Designing a minibinder against the CcmO BMC domain

The target was the BMC domain of the carboxysome assembly protein CcmO from Synechococcus sp.

Target sequence: AIGLIETNGFPALVGAADAMLKSANVKLICYEKTGSGLCTAIVQGTVSNVTVAVEAGMYAAERIGQLNAIMVIPRPLDDLMDSLP

Starting binder sequence: NHFLYYMFKNPGALADILTKLFPKKAKKAAPVAKAYKKEARKIGKEYIKKADAGKLSKKEAEKLIDKLHGLTDEYLPKFAKILKN

Structure prediction before any mutation:
Amino acid sequence: AIGLIETNGFPALVGAADAMLKSANVKLICYEKTGSGLCTAIVQGTVSNVTVAVEAGMYAAERIGQLNAIMVIPRPLDDLMDSLP
Amino acid sequence: NHFLYYMFKNPGALADILTKLFPKKAKKAAPVAKAYKKEARKIGKEYIKKADAGKLSKKEAEKLIDKLHGLTDEYLPKFAKILKN
Repeated sequence: AIGLIETNGFPALVGAADAMLKSANVKLICYEKTGSGLCTAIVQGTVSNVTVAVEAGMYAAERIGQLNAIMVIPRPLDDLMDSLP
Repeated sequence: NHFLYYMFKNPGALADILTKLFPKKAKKAAPVAKAYKKEARKIGKEYIKKADAGKLSKKEAEKLIDKLHGLTDEYLPKFAKILKN
């Protein structure tokens, strides 16, 4: 599974990523500044671990700055995973 | 549930994030992203409306989660084809 967090601003993303990595057994597989002040982080793990991680990251992002969006993909395609930067 | 509420508030975020991660492919991905966002927003609106009204049962929430995941499963191959070189 993968979990995605988008924040407005880099400080909120850093806090979200830190919280995600500390809260569950997940791997940070993608981090990008996606333009217009938006930043995205993607973590990978089991559906359960990704859900716990994204929830923790959400609260951290909201505390630090502006959370824009979250998403969980339980079964991402290998072709999508291979394309990620 | 704060996590689910936030996820369904911006359920088209996956399409926006993917096009931002692959800016050179954004033009080709735009029609797929638009179609995905249109359908995802219908699901999100139903969730938010029922949640705000206090009319969202656990079973109904699970159905809407499954519906969003099913939509994502339908669209991920379309995104992957465009995003893969």

All structures and binding outcomes here were predicted by computation, and none was measured.

1. The first trial made the mutation Lys20Tyr in helix 2 of the binder, where the lysine formed a salt bridge with target Glu6 and lay against Thr34 and Leu38. The prediction hardly moved, and the starting design remained the parent, the best design so far and the basis for the next trial. The tyrosine rested on target Glu32, Lys33 and Thr34 and hydrogen-bonded to the Lys33 backbone, which may have made up for the lost charge pair.

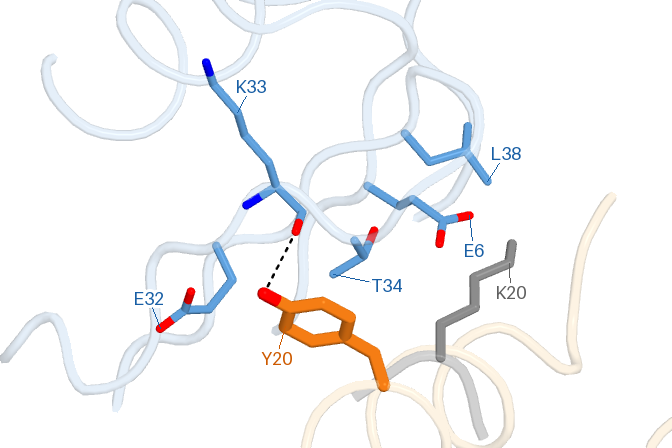
Lys20Tyr, with the old side chain in gray, the new one in orange, and target Glu6, Glu32, Lys33, Thr34 and Leu38 in blue. Here and below, any dashes link polar atoms that lie close in one sampled model; the text follows the consensus of the predictions, so the two can differ.

2. Ala80Leu enlarged a helix 4 residue that touched target Asp79. The variant performed about as well as the parent in silico and was not kept. The leucine also reached target Leu77 and Leu80, but the extra nonpolar contact brought no evident benefit.

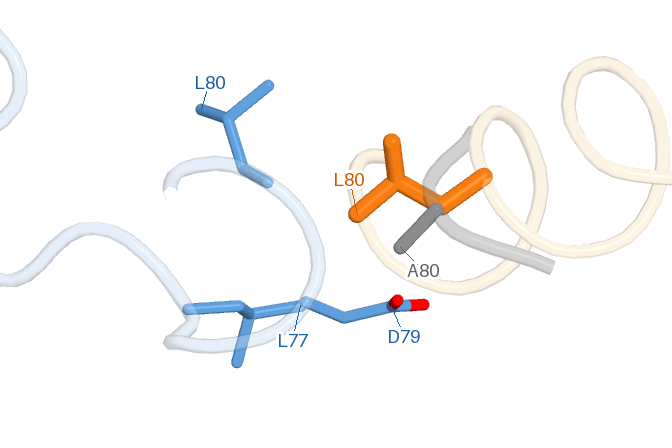
Ala80Leu beside target Leu77, Asp79 and Leu80.

3. Phe3Tyr/Ile17Phe changed two helices at once. In helix 1, Phe3 contacted target Thr51, Val54, Glu55 and Ile70; in helix 2, Ile17 met target Leu4, Glu6 and Thr40. The pair came out level in the prediction, so the parent stayed. Tyr3 held only target Glu55 and Ile70, while Phe17 spread over the target's strands, from Cys30 to Ile42. A loss at one site may have offset a gain at the other, but the effects were not separated.

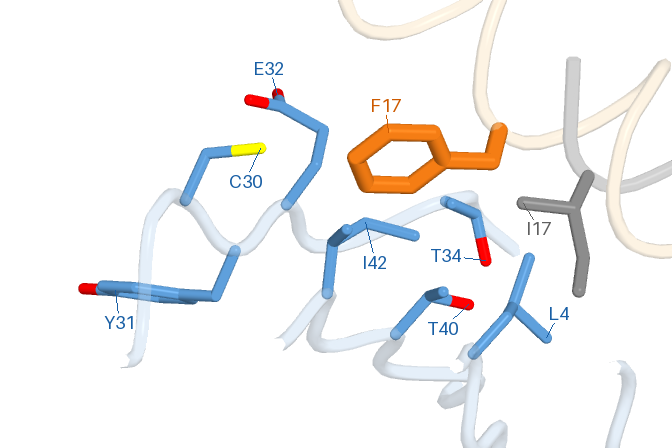
Ile17Phe with target residues including Leu4, Cys30, Glu32, Thr40 and Ile42.

4. His69Phe replaced a helix 4 histidine that leaned on target Pro74. The modelled interaction got much stronger, and this variant became the parent. The phenylalanine kept target Pro74 and added Val72, while binder Phe3 and Tyr6 both gained contact with target Met58. A nonpolar ring plausibly suited the valine and proline, although the changes along helix 1 may also have contributed.

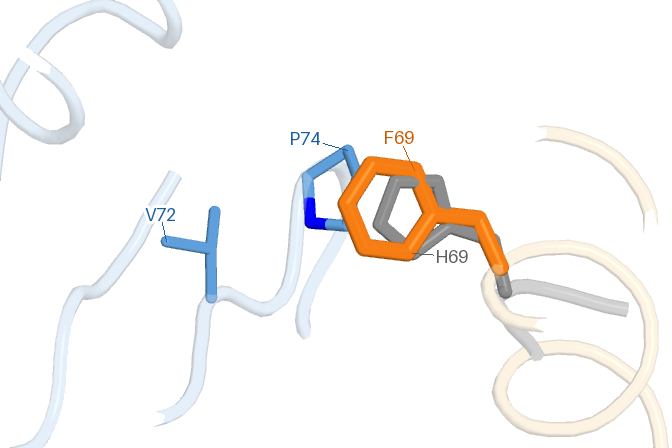
His69Phe next to target Val72 and Pro74.

5. Lys20Arg/Phe69His exchanged the lysine paired with target Glu6 and reverted the phenylalanine lying on target Val72 and Pro74. It came out slightly ahead in the prediction, and both mutations were carried forward. Arg20 kept the lysine's contacts and also pressed against target Glu6, while His69 touched only target Pro74. The new parent differed from the start by Lys20Arg alone, which suggested that arginine's broad charged group suited this site and that Phe69 was dispensable. The small contact changes did not fully explain the result.

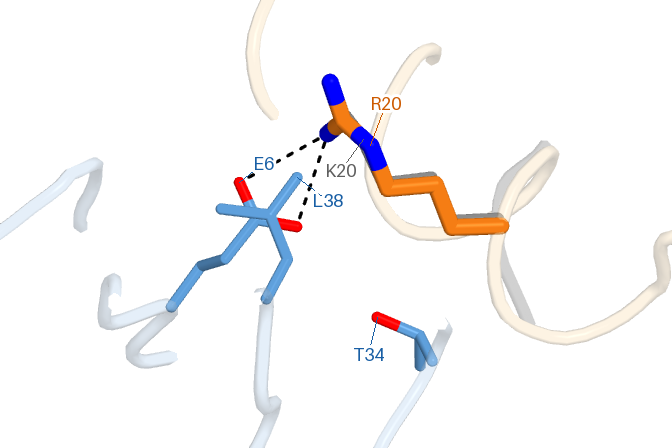
Lys20Arg with target Glu6, Thr34 and Leu38.

6. Phe3Leu/Ile48Leu altered the ring lying on target Thr51, Val54, Glu55, Met58 and Ile70, along with a helix 3 residue that had no persistent target contact. Predicted binding was essentially unchanged, and neither mutation was kept. Leu3 reached the same target residues as the phenylalanine, suggesting that this patch could accept a nonaromatic hydrophobic side chain.

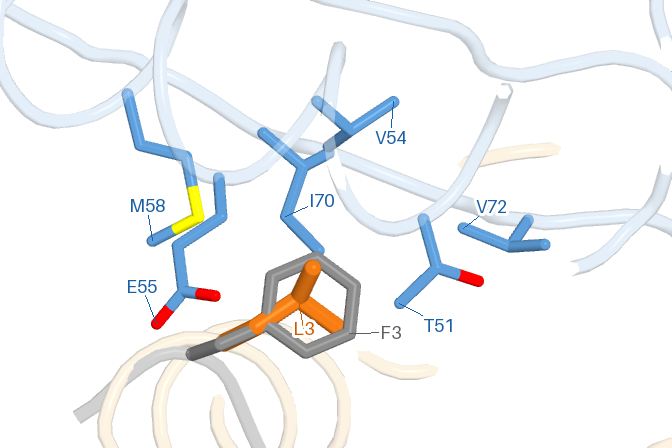
Phe3Leu among target Thr51, Val54, Glu55, Met58, Ile70 and Val72.

7. Ile48Leu was next made alone, at the same helix 3 position away from the interface. It slightly underperformed the parent in silico and was dropped. The leucine made no lasting target contact either, but binder Lys84 lost its salt bridge to target Asp79. Any effect was probably indirect, perhaps through the packing of the binder's helices.

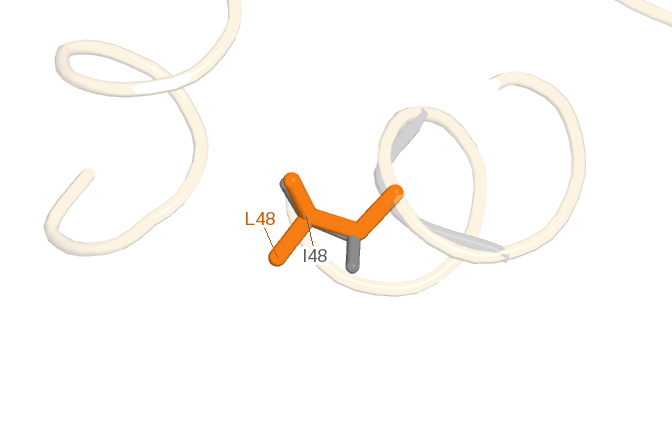
Ile48Leu, with no target residue near enough to be drawn.

8. Leu83Ala shortened a helix 4 residue that only grazed target Leu80 and Ser83. The mutation was predicted to destabilize the complex, and the parent was retained. The alanine kept just a faint contact with target Ser83, and binder Tyr6 lost target Met58 and Ala69. The leucine may have supported the binder's shape more than its light contacts implied.

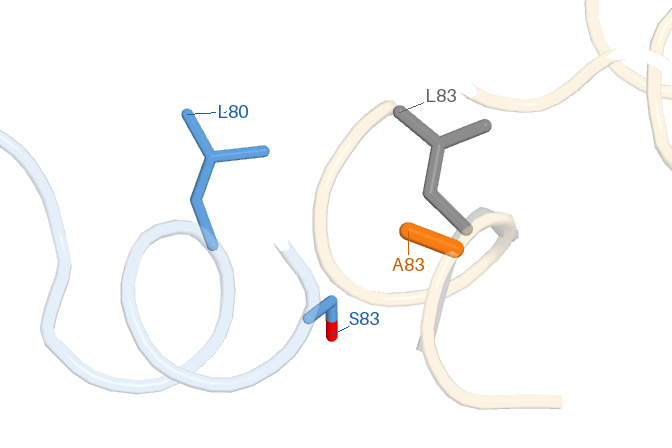
Leu83Ala near target Leu80 and Ser83.

9. Asn10Ile changed the loop after helix 1, where the asparagine brushed target Asn68, Ala69 and Met71. This variant came out behind in the prediction and was set aside. The isoleucine skimmed only target Asn68. A hydrophobic side chain branched near the backbone may have fitted the turn poorly while finding little surface to bury against.

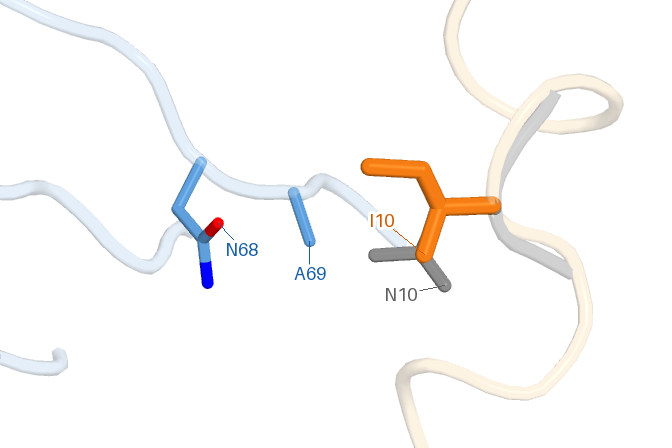
Asn10Ile beside target Asn68 and Ala69.

10. Tyr6Trp replaced a helix 1 tyrosine that contacted target Met58 and the stretch from Leu67 to Ile70, with a hydrogen bond to the Leu67 backbone. It was predicted to stabilize the complex and was carried forward into the new parent. The tryptophan retained target Met58, Leu67, Asn68 and Ile70, and it both touched and hydrogen-bonded to Glu62. Nearby, binder Phe3 gained target Val72. The indole may have fitted better between the target's helix and strand, though the hydrogen bond's own contribution was unclear.

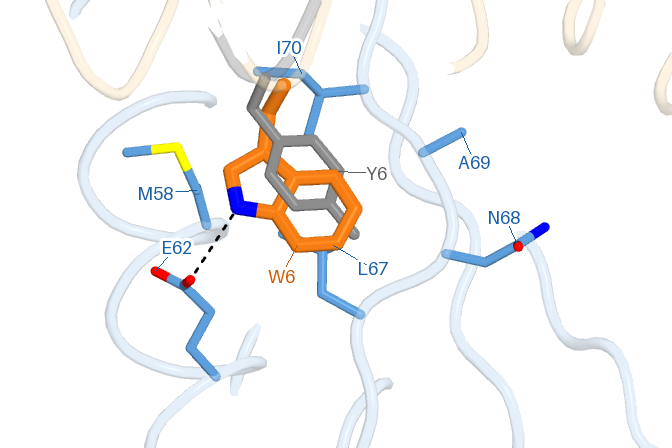
Tyr6Trp with target Met58, Glu62 and Leu67 through Ile70.

11. Leu68Met exchanged a helix 4 leucine that sat against target Met71. The modelled interaction became much weaker, so the leucine stayed. The new methionine scarcely reached target Met71, and binder Met7 lost its contact with that residue too. Leucine's compact, branched shape probably filled this spot better than a flexible chain of similar hydrophobicity.

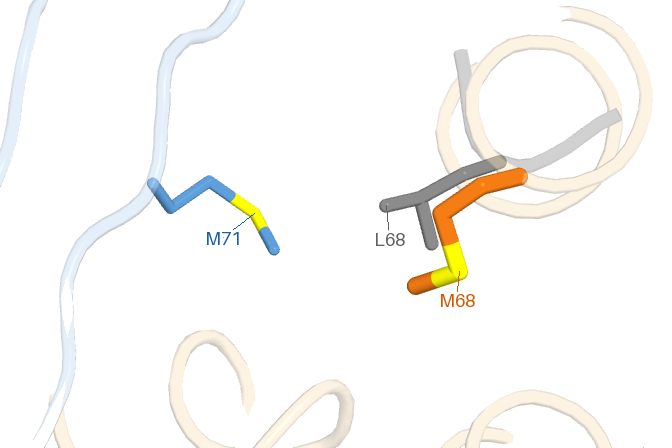
Leu68Met facing target Met71.

12. Ala80Leu was tried again, now on the parent carrying Trp6 and Arg20, in which the alanine touched target Leu80. This time it fell far behind in the prediction and was discarded. The leucine contacted target Asp79 and Leu80, while binder Phe3 lost target Met58 and Val72. Added bulk may have shifted the seating of this parent, but the contacts did not clearly explain the difference from trial 2.

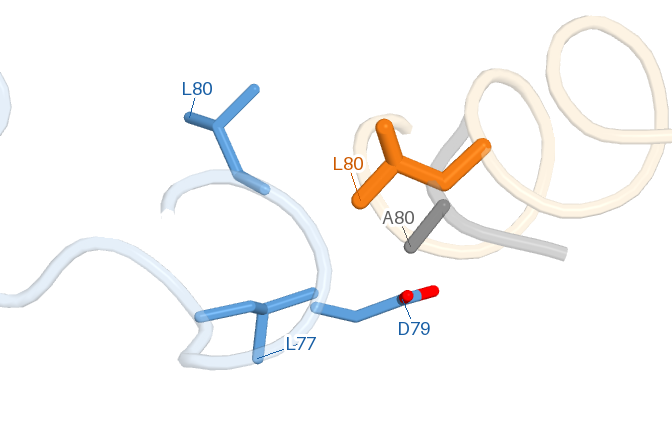
Ala80Leu with target Leu77, Asp79 and Leu80.

13. Phe22Ser removed an aromatic ring from the loop after helix 2, where it covered target Leu80, Ser83 and Leu84. The variant underperformed in silico and was not kept. The serine made only marginal contact with target Ser83. It was probably too small and polar to shield the target's leucines from water.

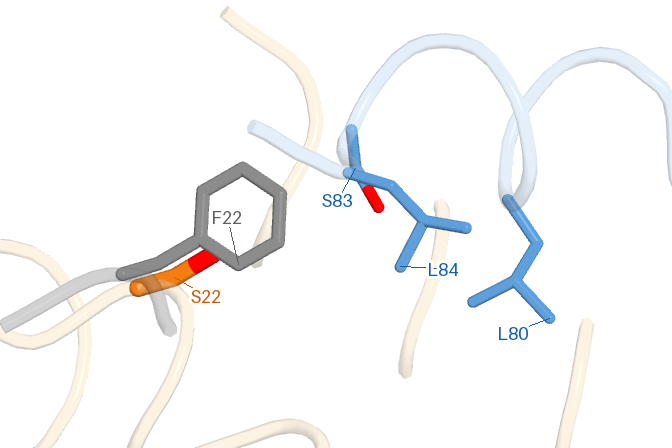
Phe22Ser near target Leu80, Ser83 and Leu84.

14. Trp6Leu replaced the indole that hydrogen-bonded to target Glu62 and lay on Met58, Leu67, Asn68 and Ile70. The prediction was about the same as for the parent, which kept its tryptophan. The leucine contacted only target Met58 and Ile70. Nonpolar contact with these residues therefore seemed sufficient, and the hydrogen bond was unlikely to be the whole reason for the gain in trial 10.

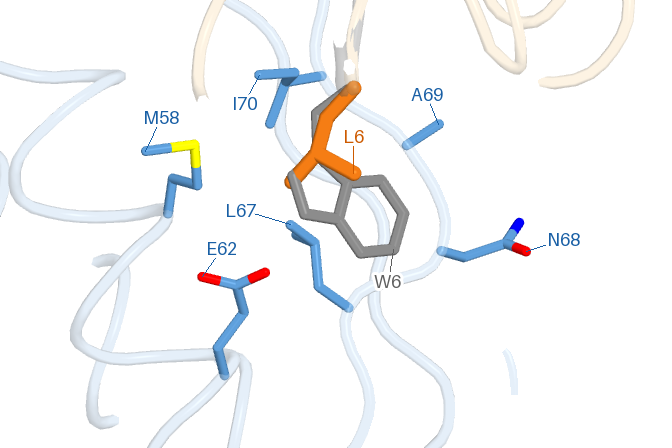
Trp6Leu with target Met58, Glu62 and Leu67 through Ile70.

15. Arg20Ile substituted the arginine that formed a salt bridge with target Glu6 and rested on Thr34 and Leu38. It was predicted to destabilize the complex greatly, and Arg20 was retained. The isoleucine touched only target Thr34. Tyrosine had also given up the salt bridge in trial 1, but had found other partners; the shorter isoleucine apparently offered no such compensation.

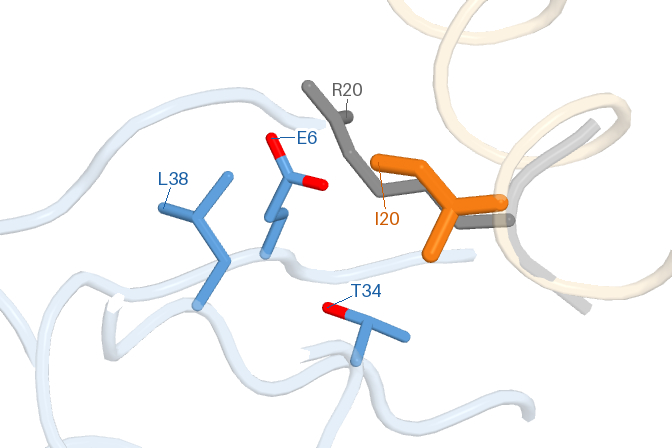
Arg20Ile beside target Glu6, Thr34 and Leu38.

16. His2Arg changed a helix 1 histidine that lay against target Met58, Tyr59 and Glu62 and hydrogen-bonded to that glutamate. The variant underperformed by a wide margin in silico, leaving the parent in place. The arginine formed a salt bridge with target Glu62 but no longer nestled against it, and binder Phe3 lost target Met58. The fit of the compact ring seemed to matter more than an added charge pair.

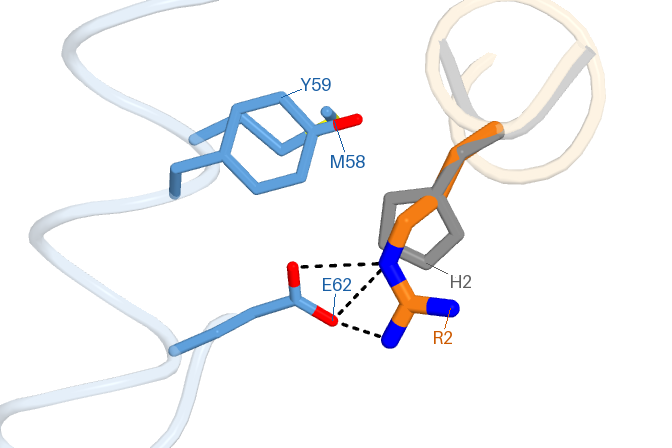
His2Arg with target Met58, Tyr59 and Glu62.

17. Ile17Trp put a large ring in place of the helix 2 isoleucine touching target Leu4, Glu6 and Thr40. The modelled interaction got far weaker, and the mutation was dropped. The tryptophan reached target Leu4, Thr34, Thr40, Ile42 and Leu84, but binder Arg20 lost its salt bridge to target Glu6. Phenylalanine had been tolerated here alongside Phe3Tyr, so the still larger indole may have displaced the neighbouring arginine.

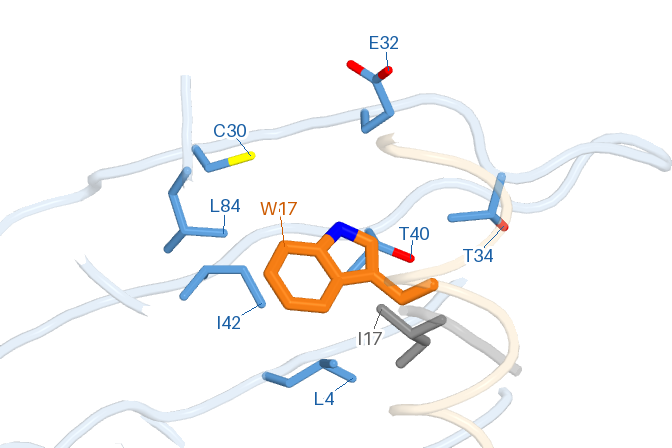
Ile17Trp among target residues including Leu4, Thr34, Thr40, Ile42 and Leu84.

18. Thr72Ala trimmed a helix 4 threonine that rested on target Ile73. It came out far behind the parent in the prediction and was not adopted. The alanine hardly met target Ile73, and binder Leu21 lost target Thr34 and Pro85. Threonine's branched side chain probably supplied the volume needed to reach the target strand.

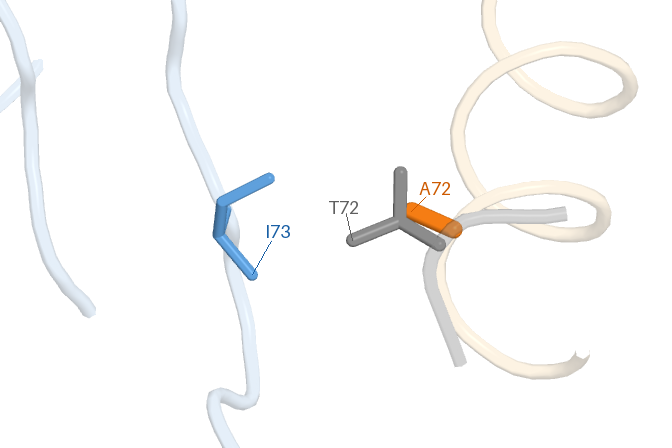
Thr72Ala opposite target Ile73.

19. Phe3Ile replaced the helix 1 ring spanning target Thr51, Val54, Glu55, Met58, Ile70 and Val72. The mutation was predicted to destabilize the complex, so the parent stood. The isoleucine lost target Val54, Ile70 and Val72, and binder His2 and Trp6 both lost their hydrogen bonds to target Glu62. Since leucine had been tolerated in trial 6, the likely cause was isoleucine's branching close to the backbone, more than the missing ring.

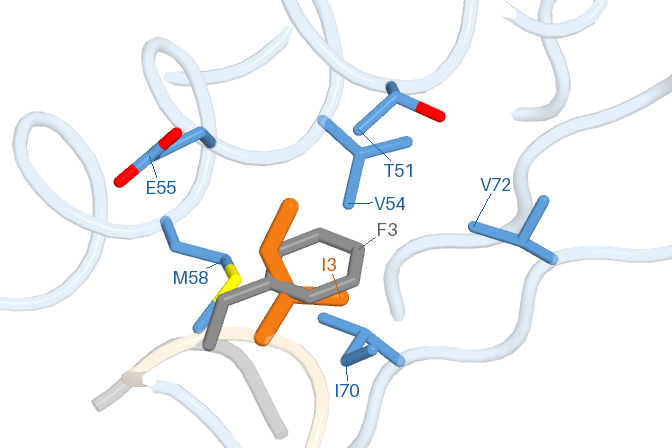
Phe3Ile with target Thr51, Val54, Glu55, Met58, Ile70 and Val72.

The best design overall was the one from trial 10. It differed from the starting binder by Tyr6Trp/Lys20Arg and far outperformed it in silico, with a confidently predicted interface.

Final binder sequence: NHFLYWMFKNPGALADILTRLFPKKAKKAAPVAKAYKKEARKIGKEYIKKADAGKLSKKEAEKLIDKLHGLTDEYLPKFAKILKN

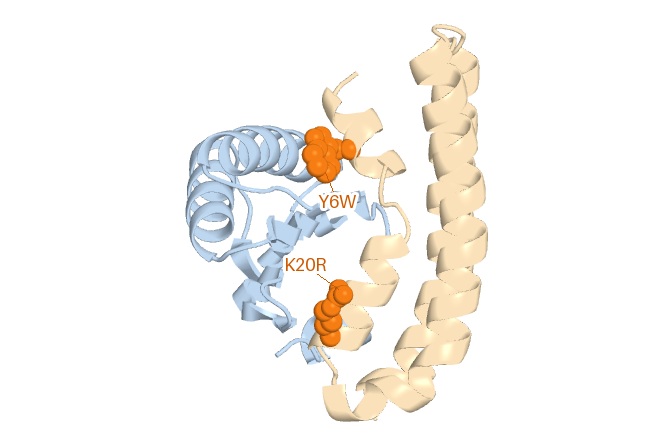
The whole final complex, with the target in pale blue, the binder in pale orange, and binder Trp6 and Arg20 as orange spheres.

Against this target, the predictions favored a closely fitted hydrophobic surface accompanied by polar partners for the acidic residues. In binder helix 1, that meant histidine at position 2 beside target Glu62, with nonpolar side chains over target Met58 and Ile70: phenylalanine, or probably leucine, at position 3, and tryptophan or leucine at position 6. In and after helix 2, they favored a moderately sized hydrophobic residue at 17, arginine at 20 to pair with target Glu6, and phenylalanine at 22 to cover target Leu80 and Leu84. In helix 4, they favored Leu68 on target Met71 and Thr72 on target Ile73. Binder position 69, over target Pro74, benefited from phenylalanine in the starting design, although histidine served once Arg20 was present.

The predictions disfavored shrinking binder positions 22, 72 or 83, placing isoleucine at 3, 10 or 20, and using a long flexible side chain such as arginine at 2 or methionine at 68. They also argued against tryptophan at 17 and leucine at 80, which touched more of the target yet at best left predicted binding unchanged.